# Reading a nanobody interface, one variant at a time

The surface covered here is a patch of helices and loops on a response regulator receiver domain-containing protein from Chitinophaga, with greasy side chains lying among charged ones. The binder is a 118-residue nanobody. All structures and binding effects come from computer prediction, not measurement.

Target sequence: MKKKILIVEDEFIVAEDIQLTLQRAGYEVTDIAISVPAAIQSINDRLPELVLLDIFLQGPESGLELGKELDSRAIPFIYLTANNNPQIQAAARRTNPKAFMAKPFRDKDLLANVQRALLAP

Starting nanobody: QVQLVESGGGLVQAGGSLRLSCAASGSTSTFKIMGWYRQAPGKQRDFLAVIHIDGSTEYADSVKGRFTISRDNAKNTAYLQMNSLKVEDTAVYYCAAYGSSYGGKVYWGQGTQVTVSS

Folding the sequences together gives this model.
């Protein structure tokens, strides 16, 4: 069975690039959600094994709010971020992500982080 | 310096067709993915279509069946063929491009106006 991954990213061209990279590597992408409500609905429809989450989804609090929700549901996730603001990073670390990935990232770095995040703790 | 330049916009009657082009200047390699967006006055920028370097495409439901994205990888150029145009298609159309050779940044064009009259 292919591991199921949800992409939460409101820049569609970036989300499609991630989806193609994951699919070529043998993962199933369950959905591309562009908002917190869409992401939650998608999770309720099909539980993913990992979520890739843009921290600045419609503003920084939006991505952090979803990260808190994922943590509370024990759903593993990785933040994607273009910003190194220390206060935002500190708040994000408190939501227990599996990793942070700085944009721009290379395909091989994405795949390595996904593989690591899907491994048992 | 990579720049995306859209062309082919203009005024067209409802039911008509228009073909947009997006050429990358200053580029030395082919973009992994190219795409089209549009923004009508007072609205958010909407996704329309993307085309991958291998020819795979995705479309927004609102334009599926009417718009066709294509690309010429040798020219690093994307095209948007727009058929059966409606007044609600009136917008500024933007090209976007993304790929590993360009540091993972999304590049945007300046936009080209498309006006559909009844």
């Amino acid at each position: 069975m292919k591991k199921k991954i949800l992409i939460v990213e409101d820049e569609f061209i970036v989300a499609e690039d991630i989806q193609l990279t994951l699919q070529r590597a043998g993962y199933e992408v369950t959905d591309i959600a562009i908002s917190v409500p869409a992401a939650i609905q998608s999770i309720n429809d099909r539980l993913p094994e990992l979520v890739l989450l843009d921290i600045f989804l419609q503003g920084p609090e939006s991505g952090l709010e979803l990260g808190k929700e994922l943590d509370s549901r024990a759903i593993p996730f990785i933040y994607l971020t273009a910003n190194n603001n220390p206060q935002i990073q500190a708040a994000a670390r408190r939501t227990n992500p599996k990793a942070f990935m700085a944009k721009p990232f290379r395909d091989k770095d994405l795949l390595a982080n996904v593989q690591r995040a899907l491994l048992a703790p | 310096q990579v720049q995306l330049v859209e062309s082919g916009g203009g005024l067209v009657q409802a039911g008509g067709s228009l073909r947009l082009s997006c050429a990358a200047s200053g580029s030395t390699s082919t973009f992994k993915i190219m795409g089209w967006y549009r923004q009508a006055p007072g609205k958010q920028r909407d996704f329309l279509a993307v085309i991958h370097i291998d020819g795979s495409t995705e479309y927004a439901d609102s334009v599926k069946g009417r718009f066709t994205i294509s690309r010429d990888n040798a020219k690093n150029t994307a095209y948007l063929q727009m058929n059966s145009l409606k007044v609600e298609d009136t917008a500024v159309y933007y090209c976007a491009a993304y790929g590993s050779s360009y540091g993972g940044k999304v590049y945007w064009g300046q936009g080209t106006q498309v006006t559909v009259s009844s």

Numbering is sequential along each chain, not by an antibody scheme. Replacements are always in the binder, and the parent is the best design so far.

## Variant 1

Problem: Assess whether Thr30Ile + Lys32Ser + Ile33Asn + Ser56Gly is likely to gain or lose affinity. In CDR1, Lys32 pairs with target Asp17 and Asp107, while Ile33 rests against target Ile13, Glu16 and Asp17. Thr30 and Ser56 lack steady contacts.

Solution: Likely to lose a great deal. No reliable pose emerges, perhaps because a positive charge and a greasy contact disappear together.

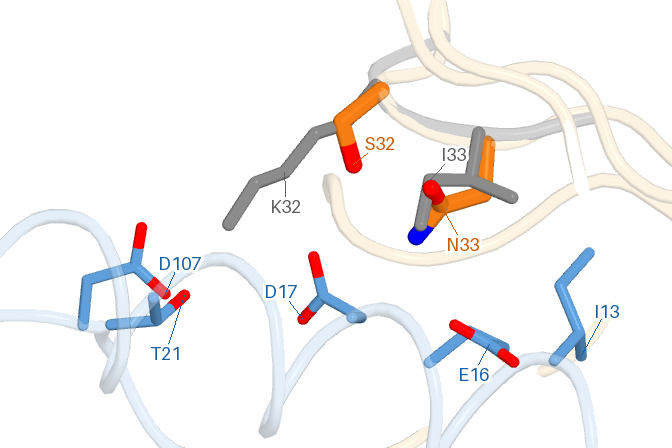
Lys32Ser and Ile33Asn, overlaid on the parent's pose near Ile13, Asp17 and Asp107, with old side chains gray, new ones orange and target residues blue. Each close-up shows one of several predicted models, with close polar atoms joined by dashes; only those that persist from model to model count as bonds in the text.

## Variant 2

Problem: By your best estimate, does Tyr98Pro + Ser100Gly strengthen, weaken or preserve binding? In CDR3, Tyr98 covers target Ile13, Val14 and Asp17, and Ser100 has no steady partner.

Solution: Strengthens, by this estimate, making this the parent. Pro98 keeps Ile13 and Asp17, Gly100 grazes target Asp107, and framework Tyr37 gains contacts with target Glu11 and Ile13. Other contacts lapse, so a reshaped loop may be reseating the binder.

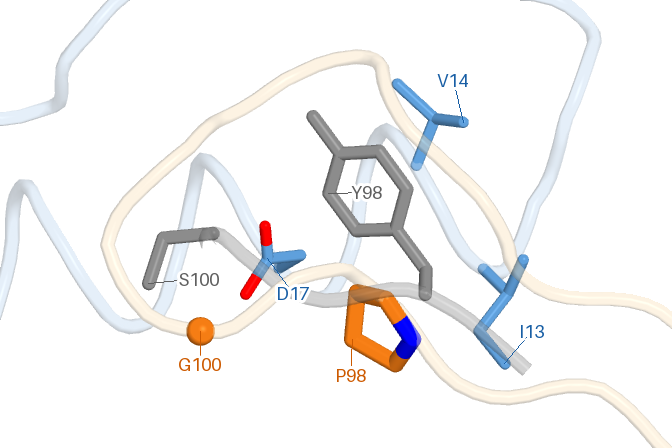
Tyr98Pro and Ser100Gly with target Ile13, Val14 and Asp17.

## Variant 3

Problem: Would Ile33Tyr + Pro98His + Tyr102Glu + Gly103Trp give a stronger or weaker binder? Ile33 and Pro98 share target Ile13 and Asp17, Tyr102 meets target Pro104 and Arg106, and Gly103's backbone hydrogen-bonds to target Phe105 and Asp107.

Solution: Much weaker, as predicted, with no dependable placement. Tryptophan may crowd the close backbone approach, though any of the four could contribute.

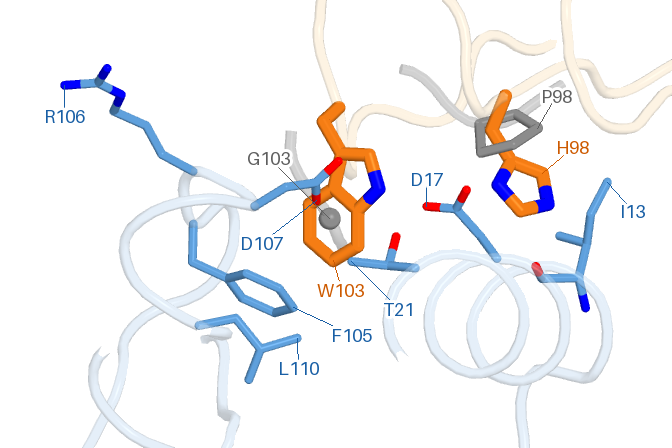
Gly103Trp and Pro98His, overlaid on the parent's pose near target Asp17, Phe105 and Asp107.

## Variant 4

Problem: Evaluate Ile53Leu + Val106Phe: better, worse or equivalent? Ile53 in CDR2 brushes target Arg24, and Val106 in CDR3 touches target Ile13.

Solution: A far worse predicted binder, without a settled pose. There may be no room for a ring beside Ile13.

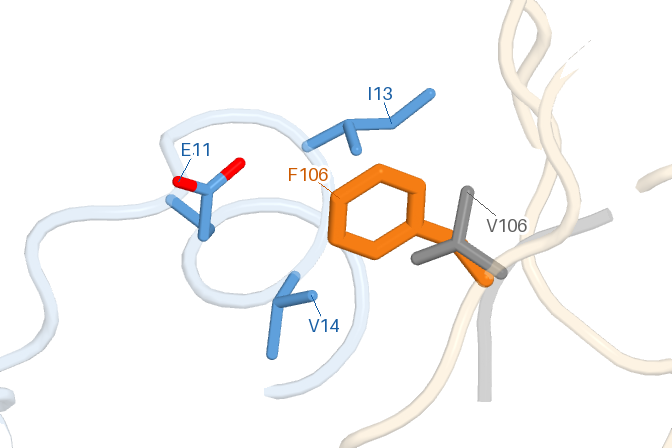
Val106Phe with target Glu11, Ile13 and Val14.

## Variant 5

Problem: Is Ile33Ala + Glu58Arg + Pro98Tyr + Ser101Gly likely to gain or lose affinity? Ile33 and Pro98 cover target Ile13, Glu58 in CDR2 sits near like-charged target Glu16, and Ser101 bonds backbone to backbone with target Asp107.

Solution: Likely to lose heavily, and the pose is uncertain. Alanine may leave a gap over the helix while glycine loosens CDR3.

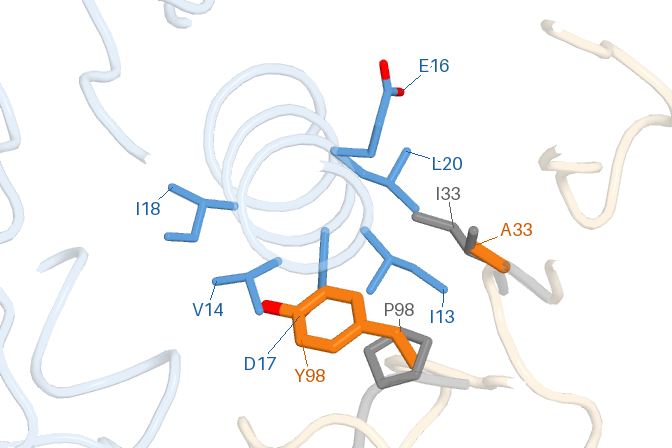
Ile33Ala and Pro98Tyr, overlaid on the parent's pose near target Ile13, Glu16 and Asp17.

## Variant 6

Problem: What is your estimate for Glu58Gln + Pro98Tyr + Gly103Glu? Glu58 touches target Phe12 near Glu16, Pro98 meets target Ile13 and Asp17, and Gly103 bonds to target Phe105 and Asp107.

Solution: Binding strengthens, by this estimate, and all three carry forward. Gln58 lies against Glu16, plausibly relieving repulsion, and Tyr98 regains target Val14. Glu103 only skims target Pro104, so glycine's bonds appear dispensable.

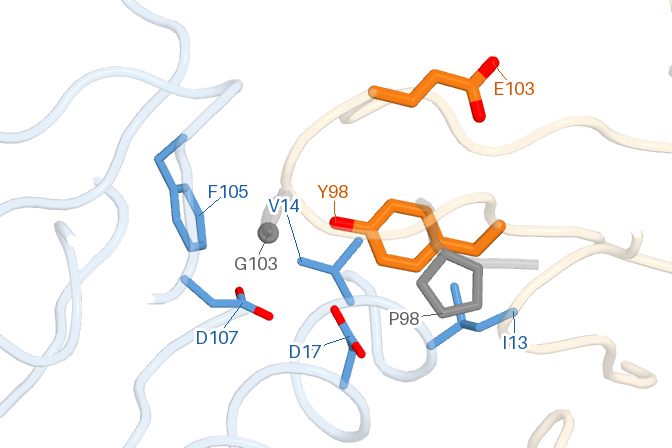
Pro98Tyr and Gly103Glu with target Ile13, Val14, Phe105 and Asp107.

## Variant 7

Problem: Would you call Thr30Ile + Lys32Pro + Ile33Phe + Gln58Arg stronger or weaker? Thr30 has no steady partner, Lys32 bridges target Asp17 and Asp107, Ile33 touches target Ile13 and Asp17, and Gln58 meets target Glu16.

Solution: Weaker, in the prediction. Phe33 extends to target Leu20 and Arg58 pairs with Glu16, but Pro32 holds nothing, and binder Asp54 loses target Arg24. The lost salt bridges probably outweigh the gains.

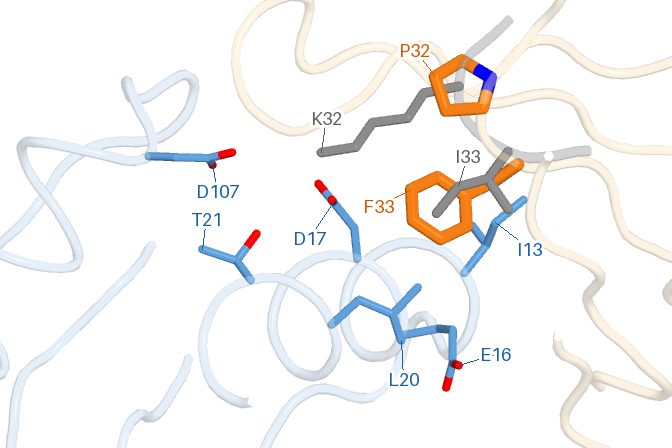
Ile33Phe and Lys32Pro with target Ile13, Asp17, Leu20 and Asp107.

## Variant 8

Problem: Evaluate Ile33Arg + His52Met + Tyr102Trp + Glu103Phe. Ile33 contacts target Ile13 and Asp17, His52 target Leu20, Tyr102 target Phe105 and Arg106, and Glu103 just reaches target Pro104.

Solution: Predicted to be far worse, with no trustworthy pose. A charge against Ile13 or extra bulk in CDR3 could be responsible.

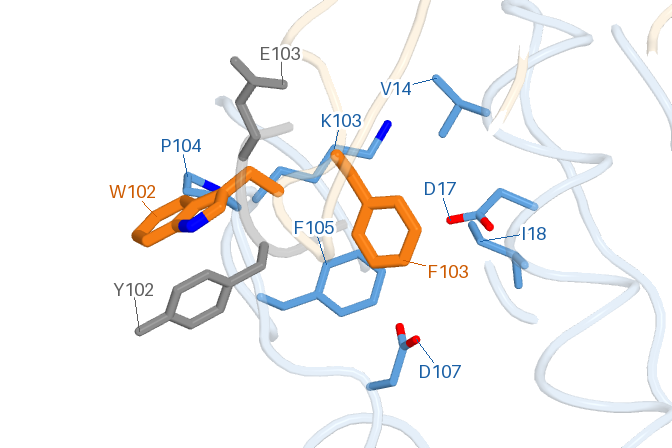
Glu103Phe and Tyr102Trp, overlaid on the parent's pose near target Pro104, Phe105 and Asp107.

## Variant 9

Problem: Assess Lys32Arg + Val106Trp for gain or loss of affinity. Lys32 pairs with target Asp17 and Asp107, and Val106 adjoins target Ile13.

Solution: A large loss is likely, and docking is unresolved. Arginine keeps the charge, so suspicion falls on another ring at 106, though neither replacement is tested alone.

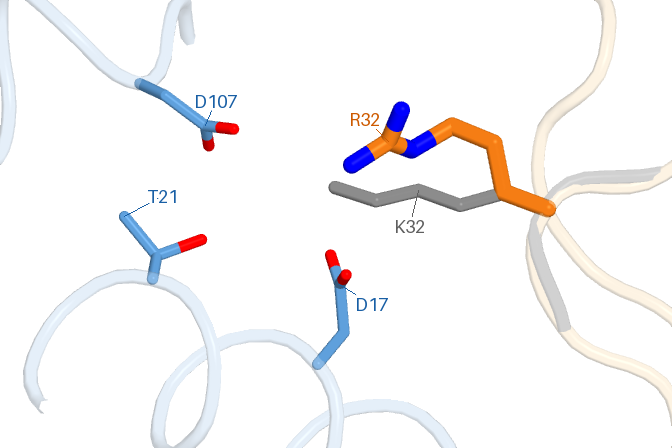
Lys32Arg, overlaid on the parent's pose near target Asp17, Thr21 and Asp107.

## Variant 10

Problem: Can you estimate the effect of Tyr98Phe + Ser101His? Tyr98 covers target Ile13, Val14 and Asp17. Ser101 hydrogen-bonds to target Asp107 and the Phe105 backbone.

Solution: Binding weakens greatly, by this estimate. Phe98 keeps the same partners. His101 reaches target Val14, Asp17 and Ile18 but drops Asp107, while binder Tyr37 and Trp108 lose target Glu11. The ring at 101 may shift the fit.

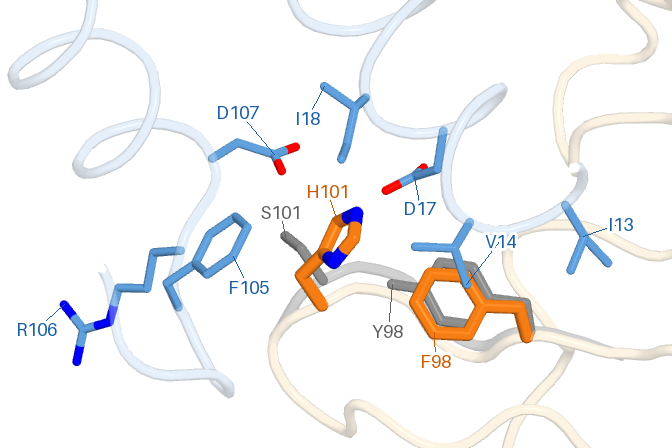
Ser101His and Tyr98Phe with target Val14, Asp17, Phe105 and Asp107.

## Variant 11

Problem: If Tyr98Ile + Ser101Trp were made, would the binder be stronger or weaker? Tyr98 lies over target Ile13, Val14 and Asp17, and Ser101 holds target Phe105 and Asp107.

Solution: Weaker, as modelled. Ile98 retains those contacts, but Trp101 merely grazes target Arg106. Losing serine's hydrogen bonds probably costs more than a new salt bridge from binder Arg45 to target Glu11 repays.

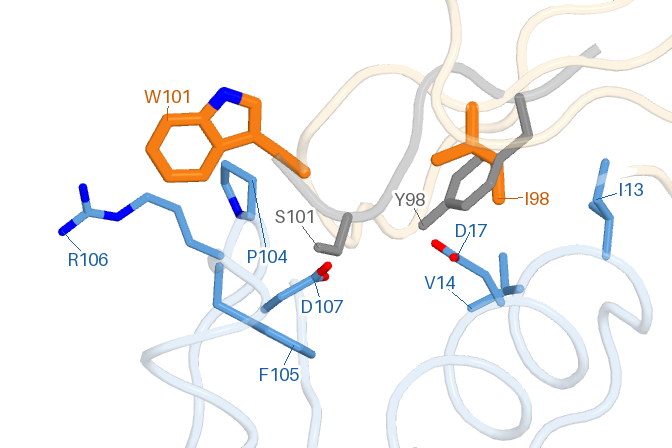
Ser101Trp and Tyr98Ile with target Ile13, Phe105, Arg106 and Asp107.

## Variant 12

Problem: Evaluate Val50His + Ser101Met: better, worse or equivalent? Val50 in CDR2 touches target Ile13 and Glu16, and Ser101 bonds to target Phe105 and Asp107.

Solution: A better predicted binder, and the new parent. His50 adds target Phe12 and a hydrogen bond to Glu16. Met101 keeps the Phe105 backbone bond and nestles among target Ile18, Thr21 and Leu110. Its flexible chain may fit where rings do not.

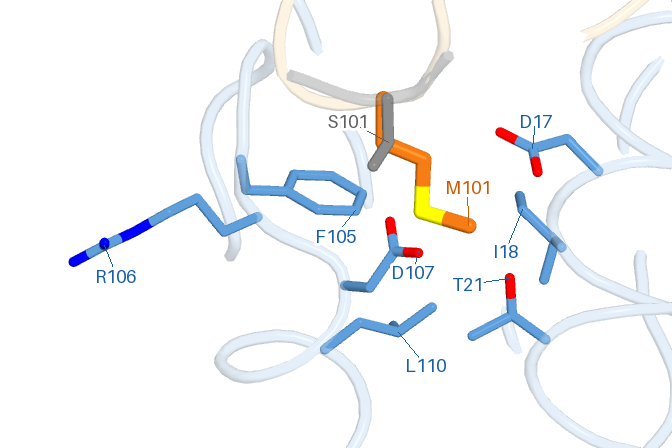
Ser101Met with target Ile18, Thr21, Phe105 and Leu110.

## Variant 13

Problem: Is affinity likely to rise or fall with Lys32Ser + His50Val? Lys32 bridges target Asp17 and Asp107, and His50 hydrogen-bonds to target Glu16.

Solution: Likely to fall sharply. Ser32 hardly reaches Asp17, and Val50 contacts Glu16 without a hydrogen bond. Valine served in earlier parents, so the missing lysine is the likelier cause.

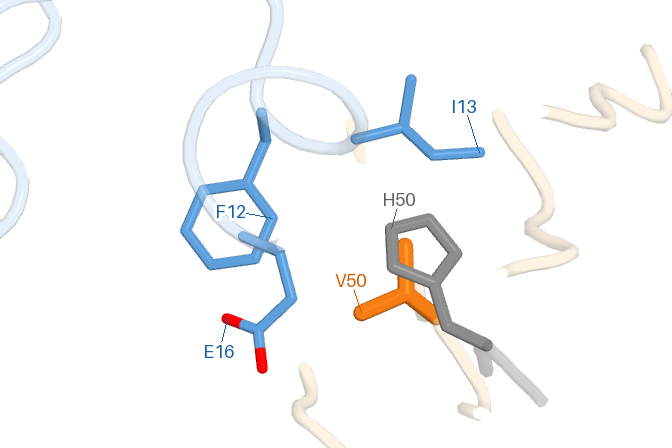
His50Val with target Phe12, Ile13 and Glu16.

## Variant 14

Problem: Do you expect His50Asp + Tyr102Gly + Glu103Pro to strengthen, weaken or preserve binding? His50 bonds to target Glu16, Tyr102 meets target Phe105 and Arg106, and Glu103 skims target Pro104.

Solution: Weakens severely, by this estimate, leaving no credible pose. Aspartate may repel Glu16, and glycine and proline may distort CDR3.

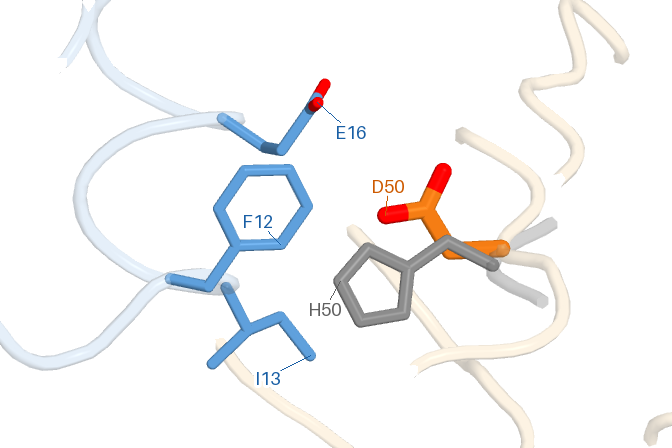
His50Asp with target Phe12, Ile13 and Glu16.

## Variant 15

Problem: Would Asp54Ala + Gly100Ala make a stronger or weaker binder? Asp54 pairs with target Arg24, and Gly100 brushes target Asp17.

Solution: Much weaker by prediction, with the pose undetermined. Variant 2 improves without that salt bridge, and the starting design has serine at 100, so the contacts leave this unexplained.

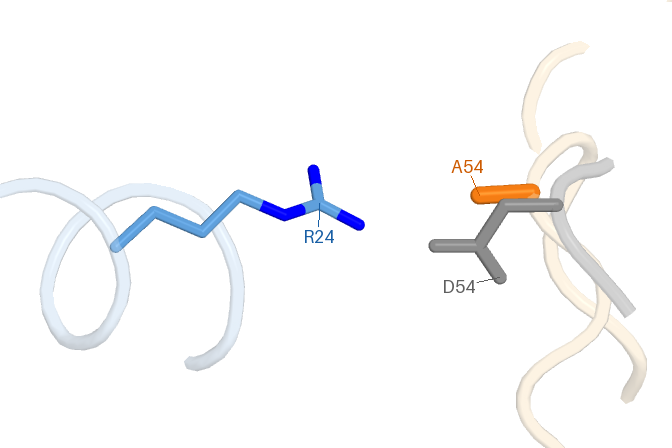
Asp54Ala with target Arg24.

## Variant 16

Problem: Evaluate His50Val + Gln58Arg + Tyr98Arg + Met101Gly. His50 bonds to target Glu16, which Gln58 grazes. Tyr98 covers target Ile13 and Val14, and Met101 sits among target Ile18, Phe105 and Leu110.

Solution: Far worse, as computed, with no convincing placement. Stripping hydrophobic contact from both 98 and 101 is a plausible cause.

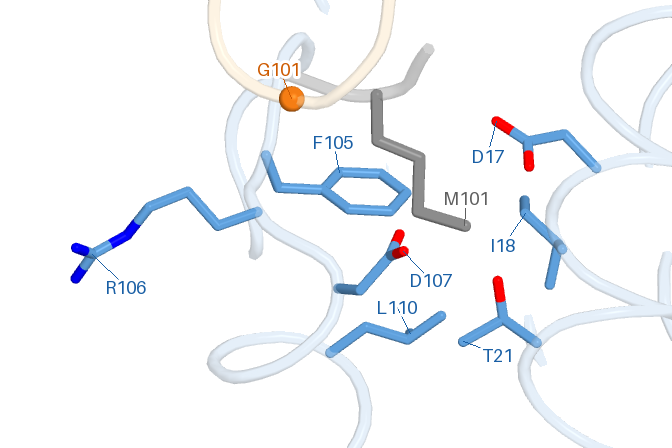
Met101Gly with target Ile18, Thr21, Phe105 and Leu110.

## Variant 17

Problem: Assess whether Ile33Tyr + His50Ser + Met101Ser + Tyr102Val is likely to gain or lose affinity. Ile33 touches target Ile13 and Asp17, His50 bonds to target Glu16, Met101 reaches target Ile18 and Leu110, and Tyr102 meets target Phe105 and Arg106.

Solution: Likely to gain, so this becomes the parent. Tyr33 hydrogen-bonds to Asp17, Ser50 to Glu16, Ser101 to Phe105 and target Asp107, and framework Tyr37 to the backbone of target Phe12 and Ile13. These bonds may offset Val102's faint contacts and the lost salt bridges to Asp107 and target Arg24.

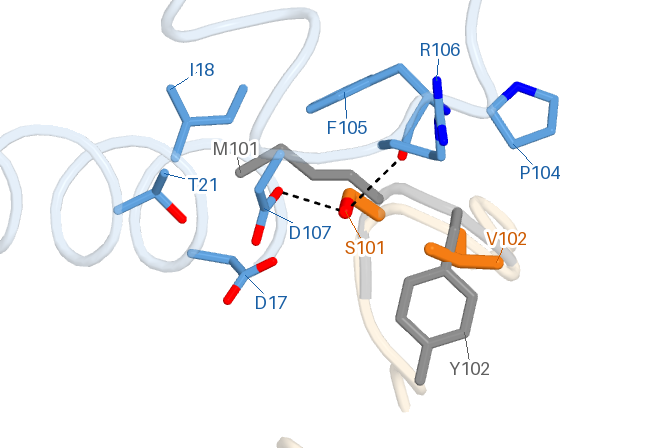
Met101Ser and Tyr102Val with target Pro104, Phe105, Arg106 and Asp107.

## Variant 18

Problem: What is your best estimate for Ala96Ile + Tyr98Trp + Ser101Val? Ala96 grazes target Ile13, Tyr98 covers target Ile13, Val14 and Asp17, and Ser101 bonds to target Phe105 and Asp107.

Solution: Binding weakens greatly, by this estimate, and no firm pose results. Added bulk may crowd Ile13, while valine lacks serine's hydroxyl.

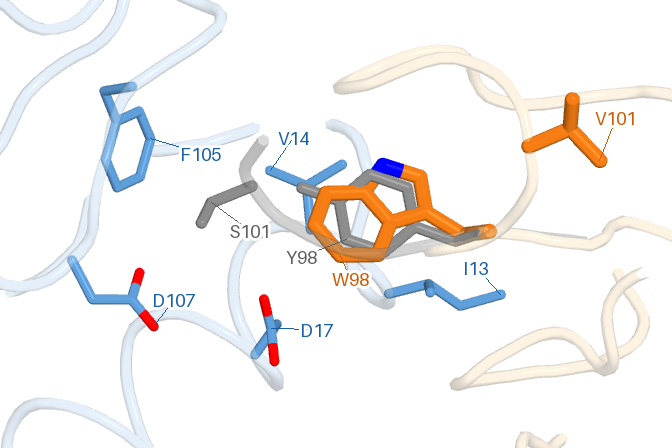
Tyr98Trp and Ser101Val, overlaid on the parent's pose near target Ile13, Val14, Phe105 and Asp107.

## What this target wants

Variant 17 is the best overall, with a confidently modelled interface and far better predicted binding than the start. It carries Ile33Tyr + Val50Ser + Glu58Gln + Ser100Gly + Tyr102Val + Gly103Glu.

Final nanobody: QVQLVESGGGLVQAGGSLRLSCAASGSTSTFKYMGWYRQAPGKQRDFLASIHIDGSTQYADSVKGRFTISRDNAKNTAYLQMNSLKVEDTAVYYCAAYGGSVEGKVYWGQGTQVTVSS

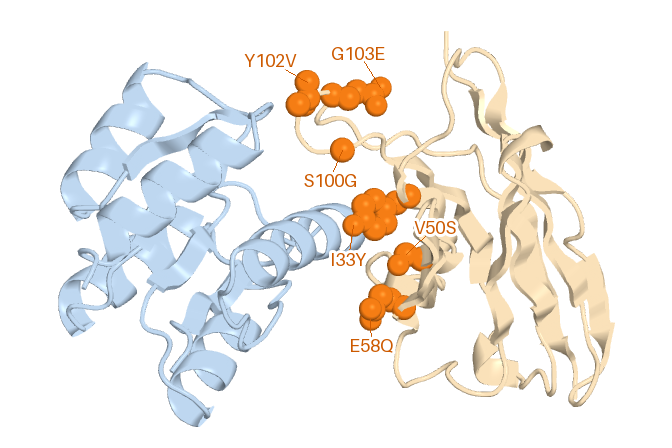
The final complex, with the target pale blue, the binder pale orange and side chains that differ from the start as orange spheres.

The predictions favor aromatic cover for target Phe12, Ile13 and Val14, supplied by binder Tyr33, Tyr37, Phe47 and Tyr98. They also favor partners for the neighboring acids: Lys32 and Tyr33 for target Asp17, and a hydrogen-bonding serine or histidine at 50 and neutral Gln58 for target Glu16. At binder position 101, serine or flexible methionine suits the site, each bonding to target Phe105's backbone.

They disfavor losing Lys32, placing acids beside target Glu16, and putting rings at binder positions 101 or 106. Because replacements always come in groups, each of these preferences remains an inference.